# Mutating a Minibinder Against a Spo0A C-Terminal Domain Protein

A tryptophan near the target's C-terminus marks the binding site, which also takes in helical surfaces and a loop bearing leucine, prolines and lysines. The target is a sporulation initiation factor Spo0A C-terminal domain-containing protein from Oscillospiraceae. A 78-residue minibinder meets it with two helices and their connecting loop.

Target sequence: MIVMDYHAILLQLGITPNYKGYHQMLTALEIVEANPEALTMVTKWLYPAVAKRHQTNWKQVERNLRIAVRTAWGTNRDFLQKLSPLPVKKRPTVSQFISILWKTDT

Starting binder: SPLRRARRAWRRAKRRLLKSQIRRFLRVGNPEDYPPEDARIIDEMIARDAADVVAARAVVIALGGDGNDDDEDEDEDD

A model of the two together, with the target as the first chain:
């Protein structure tokens, strides 16, 4: 099993393991790696799938992931831009943020 | 096996294209996220990724593979 170094990326962005959003973001990335189209259906697919694994509801997942994105934006925009092939001119949405972190083969 | 490597390359190329299409999808409905300069970058990424899919499929066919329906024949070495 190949595990992307998403832990290090999240920590670099100021998202730490003491927040539920850290763990839920890792789960979201895992789901998106397996099923990228979940990013086009976040409220109907991605958030409910994360919520099921964390025994919570999709609105809590949405809130926790939004907090994580806001934290990353406030902590290290330069690093976030380095990860993105597109200009990141304002705070991304949760789905845009995941698409930035979600790695491709270079 | 050369054919197995070619089929993996084709699957990876298709995933890259899908990823670029999803990135475009996430931007297209909001003009602030899709100014003309960014649209050109995204369109160039999609064009390159689409060309890579065509090229990878051609290699599979040249090696005697089936170029029609490969998504159900995932042959993983891991």
């Amino acid at each position: 099993m190949i595990v992307m170094d998403y832990h290090a990326i999240l920590l670099q962005l100021g998202i730490t393991p003491n927040y539920k959003g850290y763990h839920q973001m890792l789960t979201a990335l895992e789901i998106v790696e397996a099923n990228p189209e979940a990013l086009t259906m976040v409220t109907k697919w991605l958030y409910p799938a994360v919520a099921k694994r964390h025994q919570t509801n999709w609105k809590q997942v949405e809130r926790n992931l939004r907090i994580a994105v806001r934290t990353a934006w406030g902590t290290n925009r330069d690093f976030l831009q380095k990860l993105s092939p597109l200009p990141v001119k304002k705070r991304p949405t949760v789905s845009q943020f995941i698409s930035i972190l979600w790695k491709t083969d270079t | 096996s050369p054919l197995r490597r070619a089929r993996r390359a084709w699957r990876r190329a298709k995933r890259r294209l899908l990823k670029s299409q999803i990135r475009r999808f996430l931007r297209v409905g909001n003009p602030e996220d899709y100014p003309p300069e960014d649209a050109r970058i995204i369109d160039e990424m999609i064009a390159r990724d689409a060309a890579d899919v065509v090229a990878a499929r051609a290699v599979v066919i040249a090696l005697g593979g089936d170029g029609n329906d490969d998504d159900e024949d995932e042959d993983e070495d891991d």

Every structure and binding effect here is computed rather than measured. Each candidate is made from the reference, the best design so far, and its mutations carry forward only if it becomes the new reference. Mutated residues always belong to the binder, and the partners they touch belong to the target.

1. Phe25 to Arg, Glu32 to Ile and Ile41 to Lys replace a first-helix contact with Thr40, a loop salt bridge to Lys90 and a second-helix contact with Leu86. As modeled, they appear to impair binding severely. No reliable pose emerges, though putting charges at two packing positions may be costly.

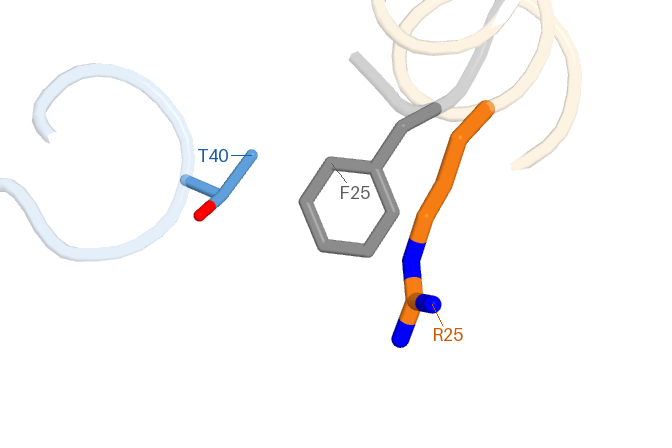
Phe25 to Arg, laid onto the reference pose near Thr40, with the old side chain gray, the new one orange and target residues blue. Dashes in these pictures mark polar contacts in a single prediction; some don't hold up in repeat predictions, and the text doesn't count them.

2. Lys19 lies against Trp102 and Thr104 and hydrogen-bonds to the target backbone, Phe25 touches Thr40, and Asp38 meets Pro87 and Lys89. Per the model, Lys19 to Tyr, Phe25 to Tyr and Asp38 to Trp probably lower affinity. Added bulk could be responsible, but the pose is too uncertain to tell.

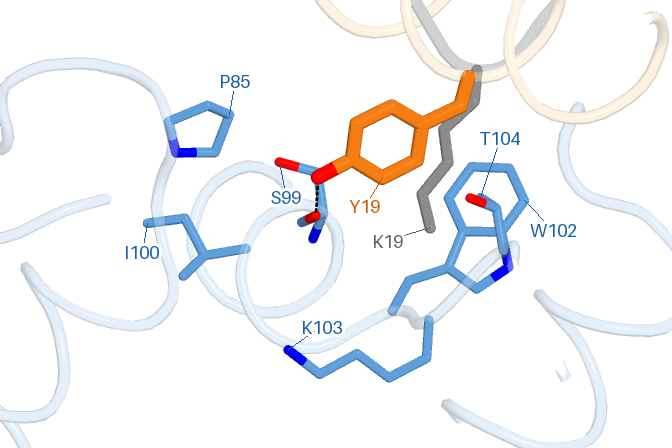
Lys19 to Tyr near target Trp102, Lys103 and Thr104.

3. Consider Lys19 to Thr, beside Trp102, and Asp33 to Trp, which replaces a partner of Lys90 and Gln96. Relative to the reference, predicted affinity is greatly lowered. The binder cannot be placed with confidence, so lost polar bonds are only a possible cause.

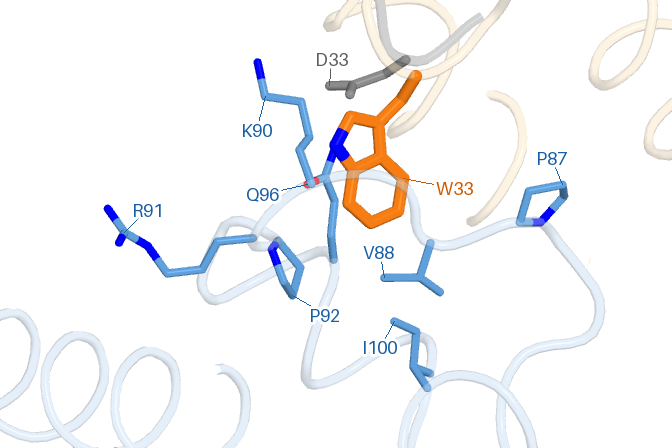
Asp33 to Trp near target Lys90 and Gln96.

4. Arg12 pairs with Asp105, Arg27 rests on Leu86, and Pro35 grazes Lys89. When you put Arg12 to Met, Arg27 to Val and Pro35 to Asp into the binder, predicted affinity holds. Met12 makes no lasting contact and Val27 hardly reaches Leu86, but Asp35 forms a salt bridge with Lys89, perhaps offsetting those losses.

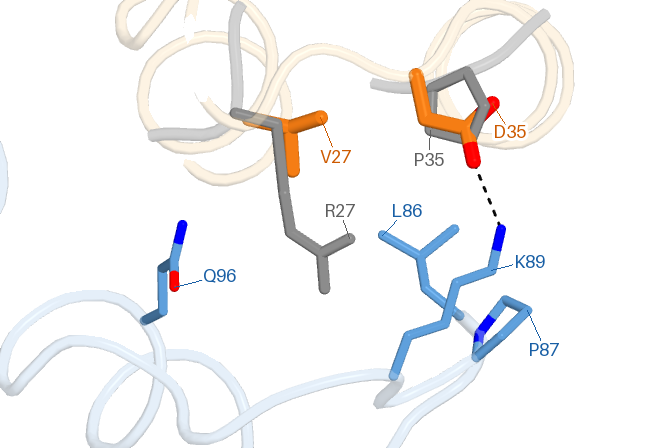
Arg27 to Val and Pro35 to Asp near target Leu86 and Lys89.

5. Arg27 to Phe and Ile42 to Ala alter residues that touch Leu86 from different helices. With the reference as the baseline, they raise computed affinity, and this candidate becomes the reference. Ala42 still touches Leu86, while Phe27 spans Leu86, Gln96 and Ile100. A ring plausibly suits this largely nonpolar patch better than a charge does, although the two mutations are not tested separately.

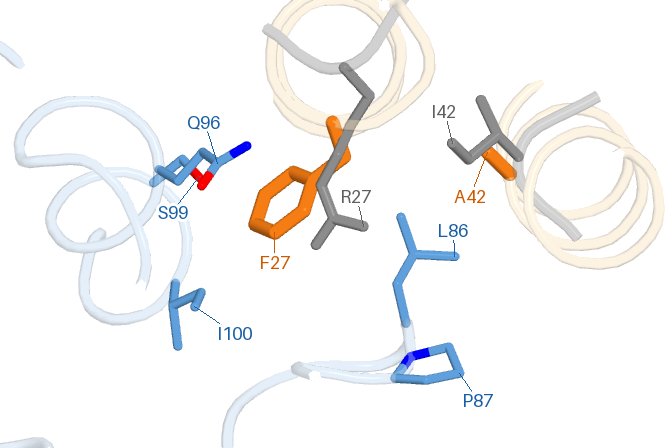
Arg27 to Phe and Ile42 to Ala near target Leu86, Gln96 and Ile100.

6. Leu18 touches Pro36, Pro35 brushes Lys89, and Ile41 touches Leu86. What is modeled here is Leu18 to Lys, Pro35 to Asp and Ile41 to Trp, and the set appears to impair binding. Lys18 pairs with Glu37 of the target, Asp35 pairs with Lys89, and Trp41 covers Pro85 through Pro87. These added contacts do not explain the decline.

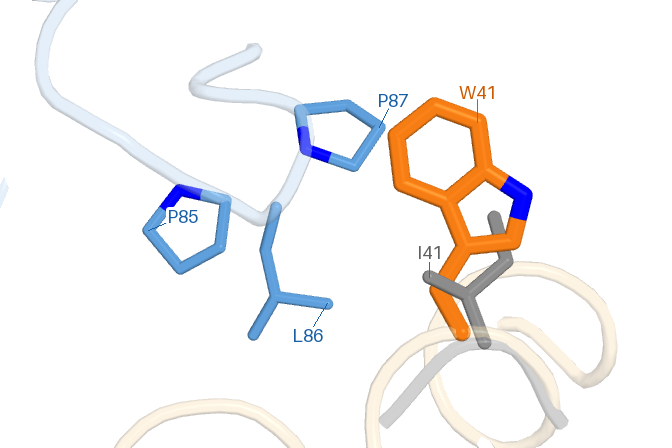
Ile41 to Trp near target Pro85, Leu86 and Pro87.

7. Lys19 to Ser shortens a partner of Trp102 and Thr104, while Asp33 to Glu lengthens a partner of Lys90. Per the model, affinity is probably unaltered. Ser19 keeps contact with Trp102 and Glu33 scarcely meets Lys90, suggesting that neither the long lysine nor this salt bridge is essential.

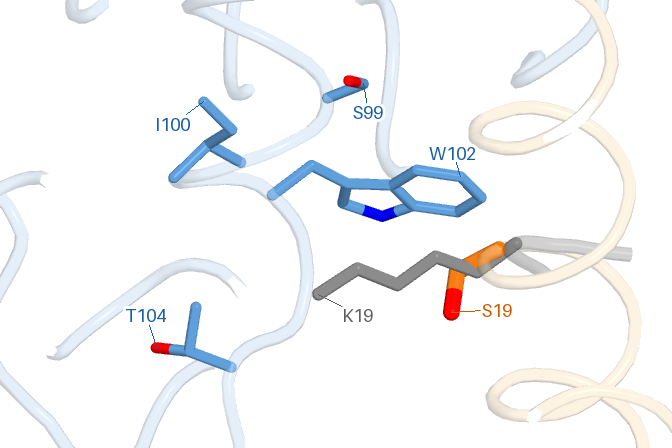
Lys19 to Ser near target Trp102 and Thr104.

8. Consider Phe27 to Arg, Ile41 to Leu and Met45 to Lys, at positions that together cover Pro85, Leu86, Gln96 and Ile100. Relative to the reference, expected affinity is sharply lowered. There is no dependable pose, but two new charges may be ill suited to this greasy surface.

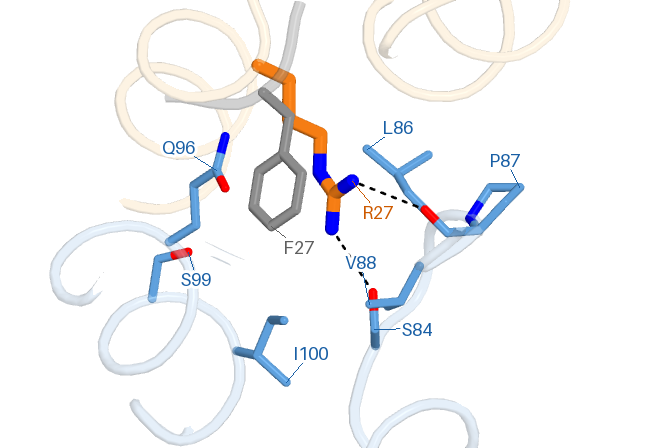
Phe27 to Arg near target Leu86, Gln96 and Ile100.

9. Leu26 lies against Leu39, Ser95 and Gln96, and Phe27 against Leu86, Gln96 and Ile100. When you introduce Leu26 to Asn and Phe27 to His, predicted affinity falls steeply. Asn26 retains only its backbone hydrogen bond to Gln96, and His27 loses Ile100. The polar replacements seem to give up important packing.

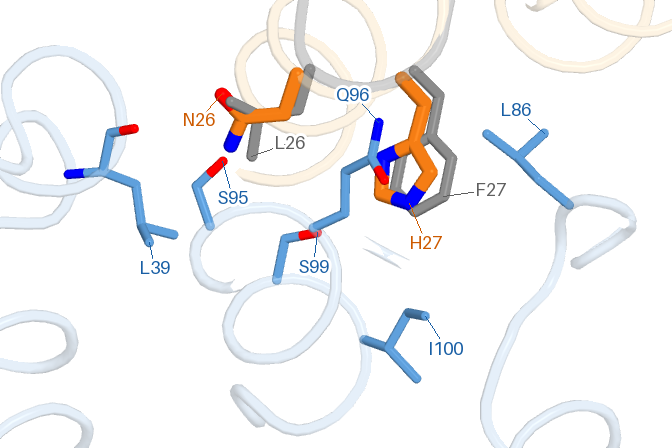
Leu26 to Asn and Phe27 to His near target Leu39, Gln96 and Ile100.

10. Arg16 to Ala, Phe25 to Tyr and Phe27 to Val change a glancing contact with Thr104 and firmer ones with Thr40 and the Leu86 patch. Against the reference baseline, they lower computed affinity greatly. The pose is unresolved, though valine may be too short to stand in for the ring.

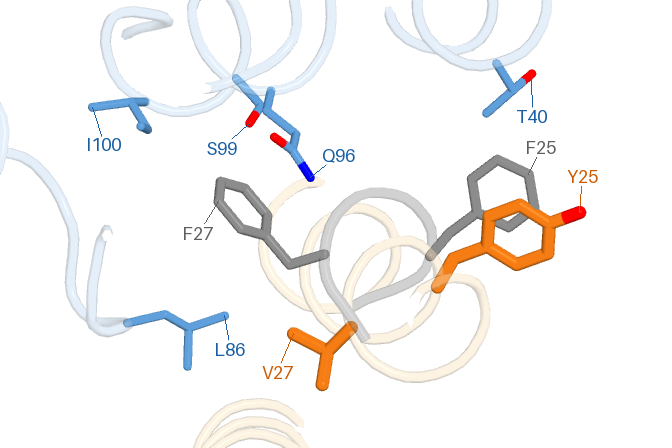
Phe27 to Val and Phe25 to Tyr, laid onto the reference pose near target Thr40, Leu86 and Ile100.

11. Modeled next are Phe27 to Ile and Ala42 to Leu, both at positions touching Leu86, and they appear to impair binding severely. No trustworthy pose results. Since both replacements are nonpolar, shape probably matters here as well as hydrophobicity.

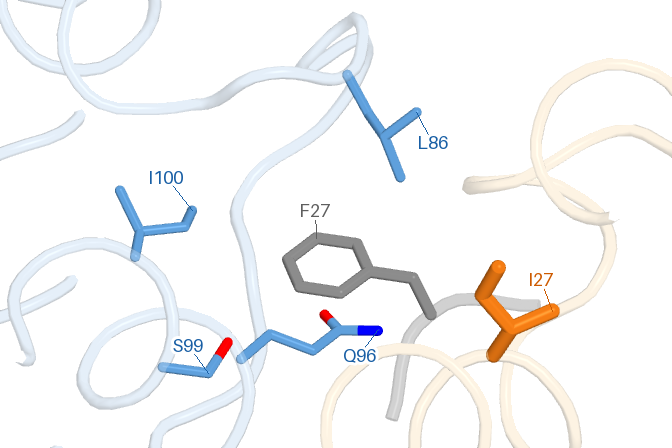
Phe27 to Ile near target Leu86, Gln96 and Ile100.

12. Arg23 lies on Pro85 and Leu86, while Asp38 touches Pro87 and pairs with Lys89. Per the model, Arg23 to Met and Asp38 to Ile probably boost affinity greatly, giving a new reference. Met23 keeps both contacts and adds Ser99 and Ile100, and Ile38 stays on Pro87 without the salt bridge. Together they likely cover nonpolar surface while avoiding the cost of stripping water from charged groups.

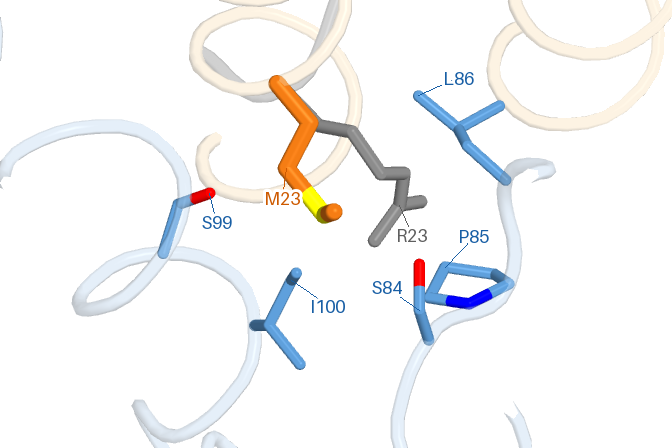
Arg23 to Met near target Pro85, Leu86, Ser99 and Ile100.

13. Consider Glu37 to Gln and Met45 to Ala, which replace a salt bridge to Lys89 and packing against Pro85 and Leu86. Predicted affinity is neither raised nor lowered appreciably. Gln37 only skims Lys89 and Ala45 has no stable contact, so the original interactions seem dispensable.

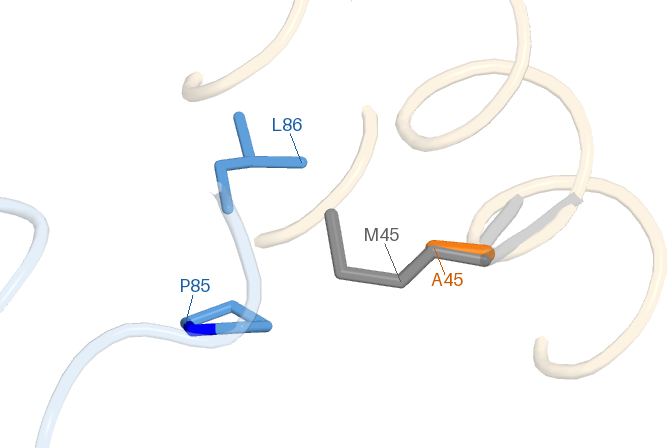
Met45 to Ala near target Pro85 and Leu86.

14. Ile22 touches Pro36, Leu39 and Trp102, and Leu26 touches Ser95 and Gln96. When you introduce Ile22 to Val and Leu26 to Asn, modeled affinity falls. Val22 loses Pro36, while Asn26 adds a hydrogen bond to Ser95. That bond apparently cannot repay the loss of nonpolar bulk.

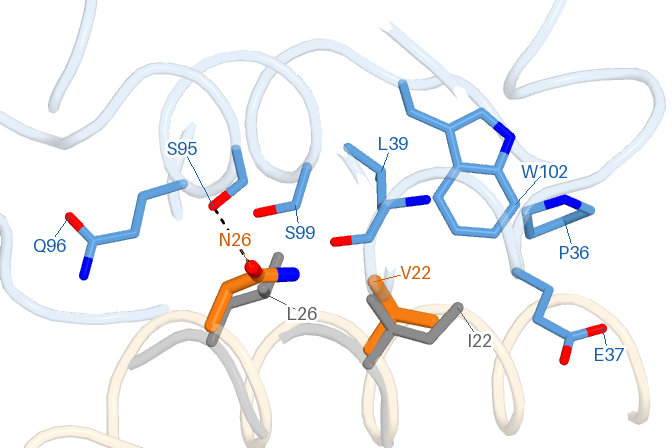
Leu26 to Asn and Ile22 to Val near target Pro36, Ser95 and Trp102.

15. Ala42 now only grazes Leu86, and Ile61 has no persistent partner. With the reference as the baseline, Ala42 to Val and Ile61 to Val keep predicted affinity about level. Neither valine engages the target any further, which suggests that both positions are peripheral.

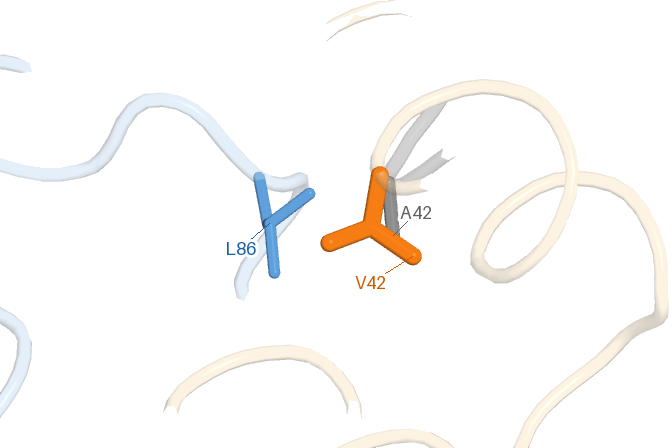
Ala42 to Val near target Leu86.

16. Ile41 rests on Leu86 and Pro87, whereas Pro35 and Val54 make no sustained contact. The modeled mutations are Pro35 to Asp, Ile41 to Thr and Val54 to Ala, and they appear to enhance binding, making this the reference. Asp35 forms a salt bridge with Lys89, Thr41 keeps both partners, and Ala54 remains unengaged. The bridge may help, but Asp35 also occurs in candidates 4 and 6, so it cannot take sole credit.

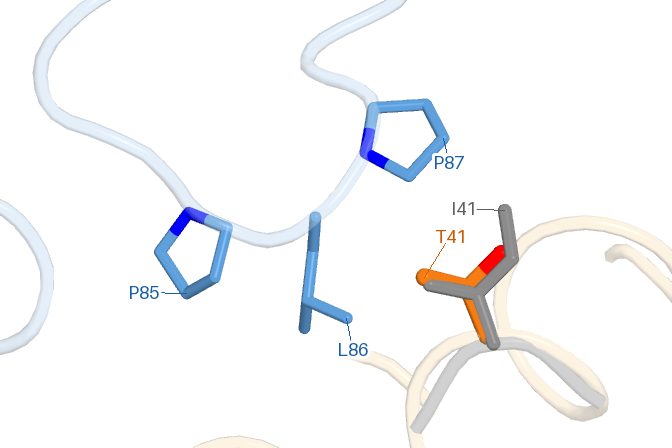
Ile41 to Thr near target Pro85, Leu86 and Pro87.

17. Leu26 to Ser and Phe27 to Asp replace side chains covering Ser95, Gln96, Leu86 and Ile100. Per the model, they probably lower affinity greatly. Ser26 meets only Gln96, Asp27 disengages, and binder Ile22 slips off Pro36 and Trp102. Losing both large side chains seems to unsettle the first helix.

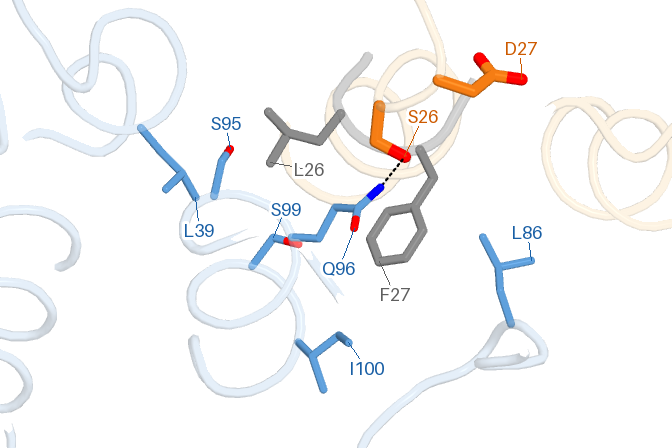
Leu26 to Ser and Phe27 to Asp near target Leu86, Gln96 and Ile100.

The best design overall is candidate 16, predicted to bind far better than the start. It carries Arg23 to Met, Arg27 to Phe, Pro35 to Asp, Asp38 to Ile, Ile41 to Thr, Ile42 to Ala and Val54 to Ala.

Final binder: SPLRRARRAWRRAKRRLLKSQIMRFLFVGNPEDYDPEIARTADEMIARDAADVAAARAVVIALGGDGNDDDEDEDEDD

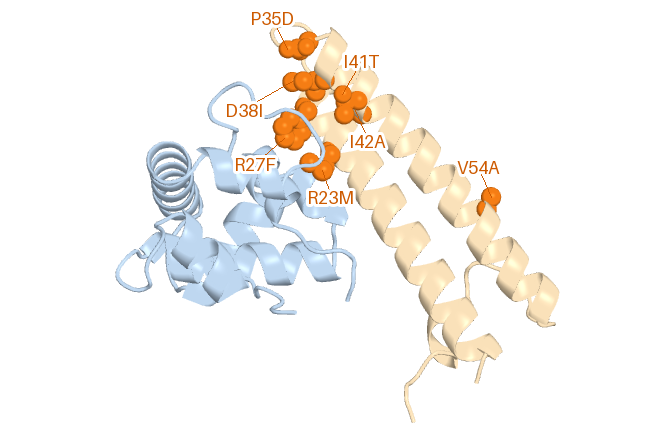
The final complex, with the target pale blue, the binder pale orange and side chains that differ from the start as orange spheres.

The predictions favor a binder whose first helix carries the interface with a nonpolar face. Methionine at 23 and phenylalanine at 27 share the target's Leu86 and Ile100, leucine at 26 covers Ser95 and Gln96, and isoleucine at 22 reaches Pro36, Leu39 and Trp102. On the second helix, the favored design sets isoleucine at 38 against Pro87 and keeps modest side chains at 41 and 42. Acidic residues in the binder's loop complement the target's Lys89 and Lys90, although individual salt bridges often seem expendable.

The predictions disfavor combinations that make position 26 polar, remove the phenylalanine at 27, or bring positive charge against the target's Pro85 and Leu86. Because the mutations come in groups, these preferences are inferences, but they point to well-fitted nonpolar packing as more valuable than simply adding contacts.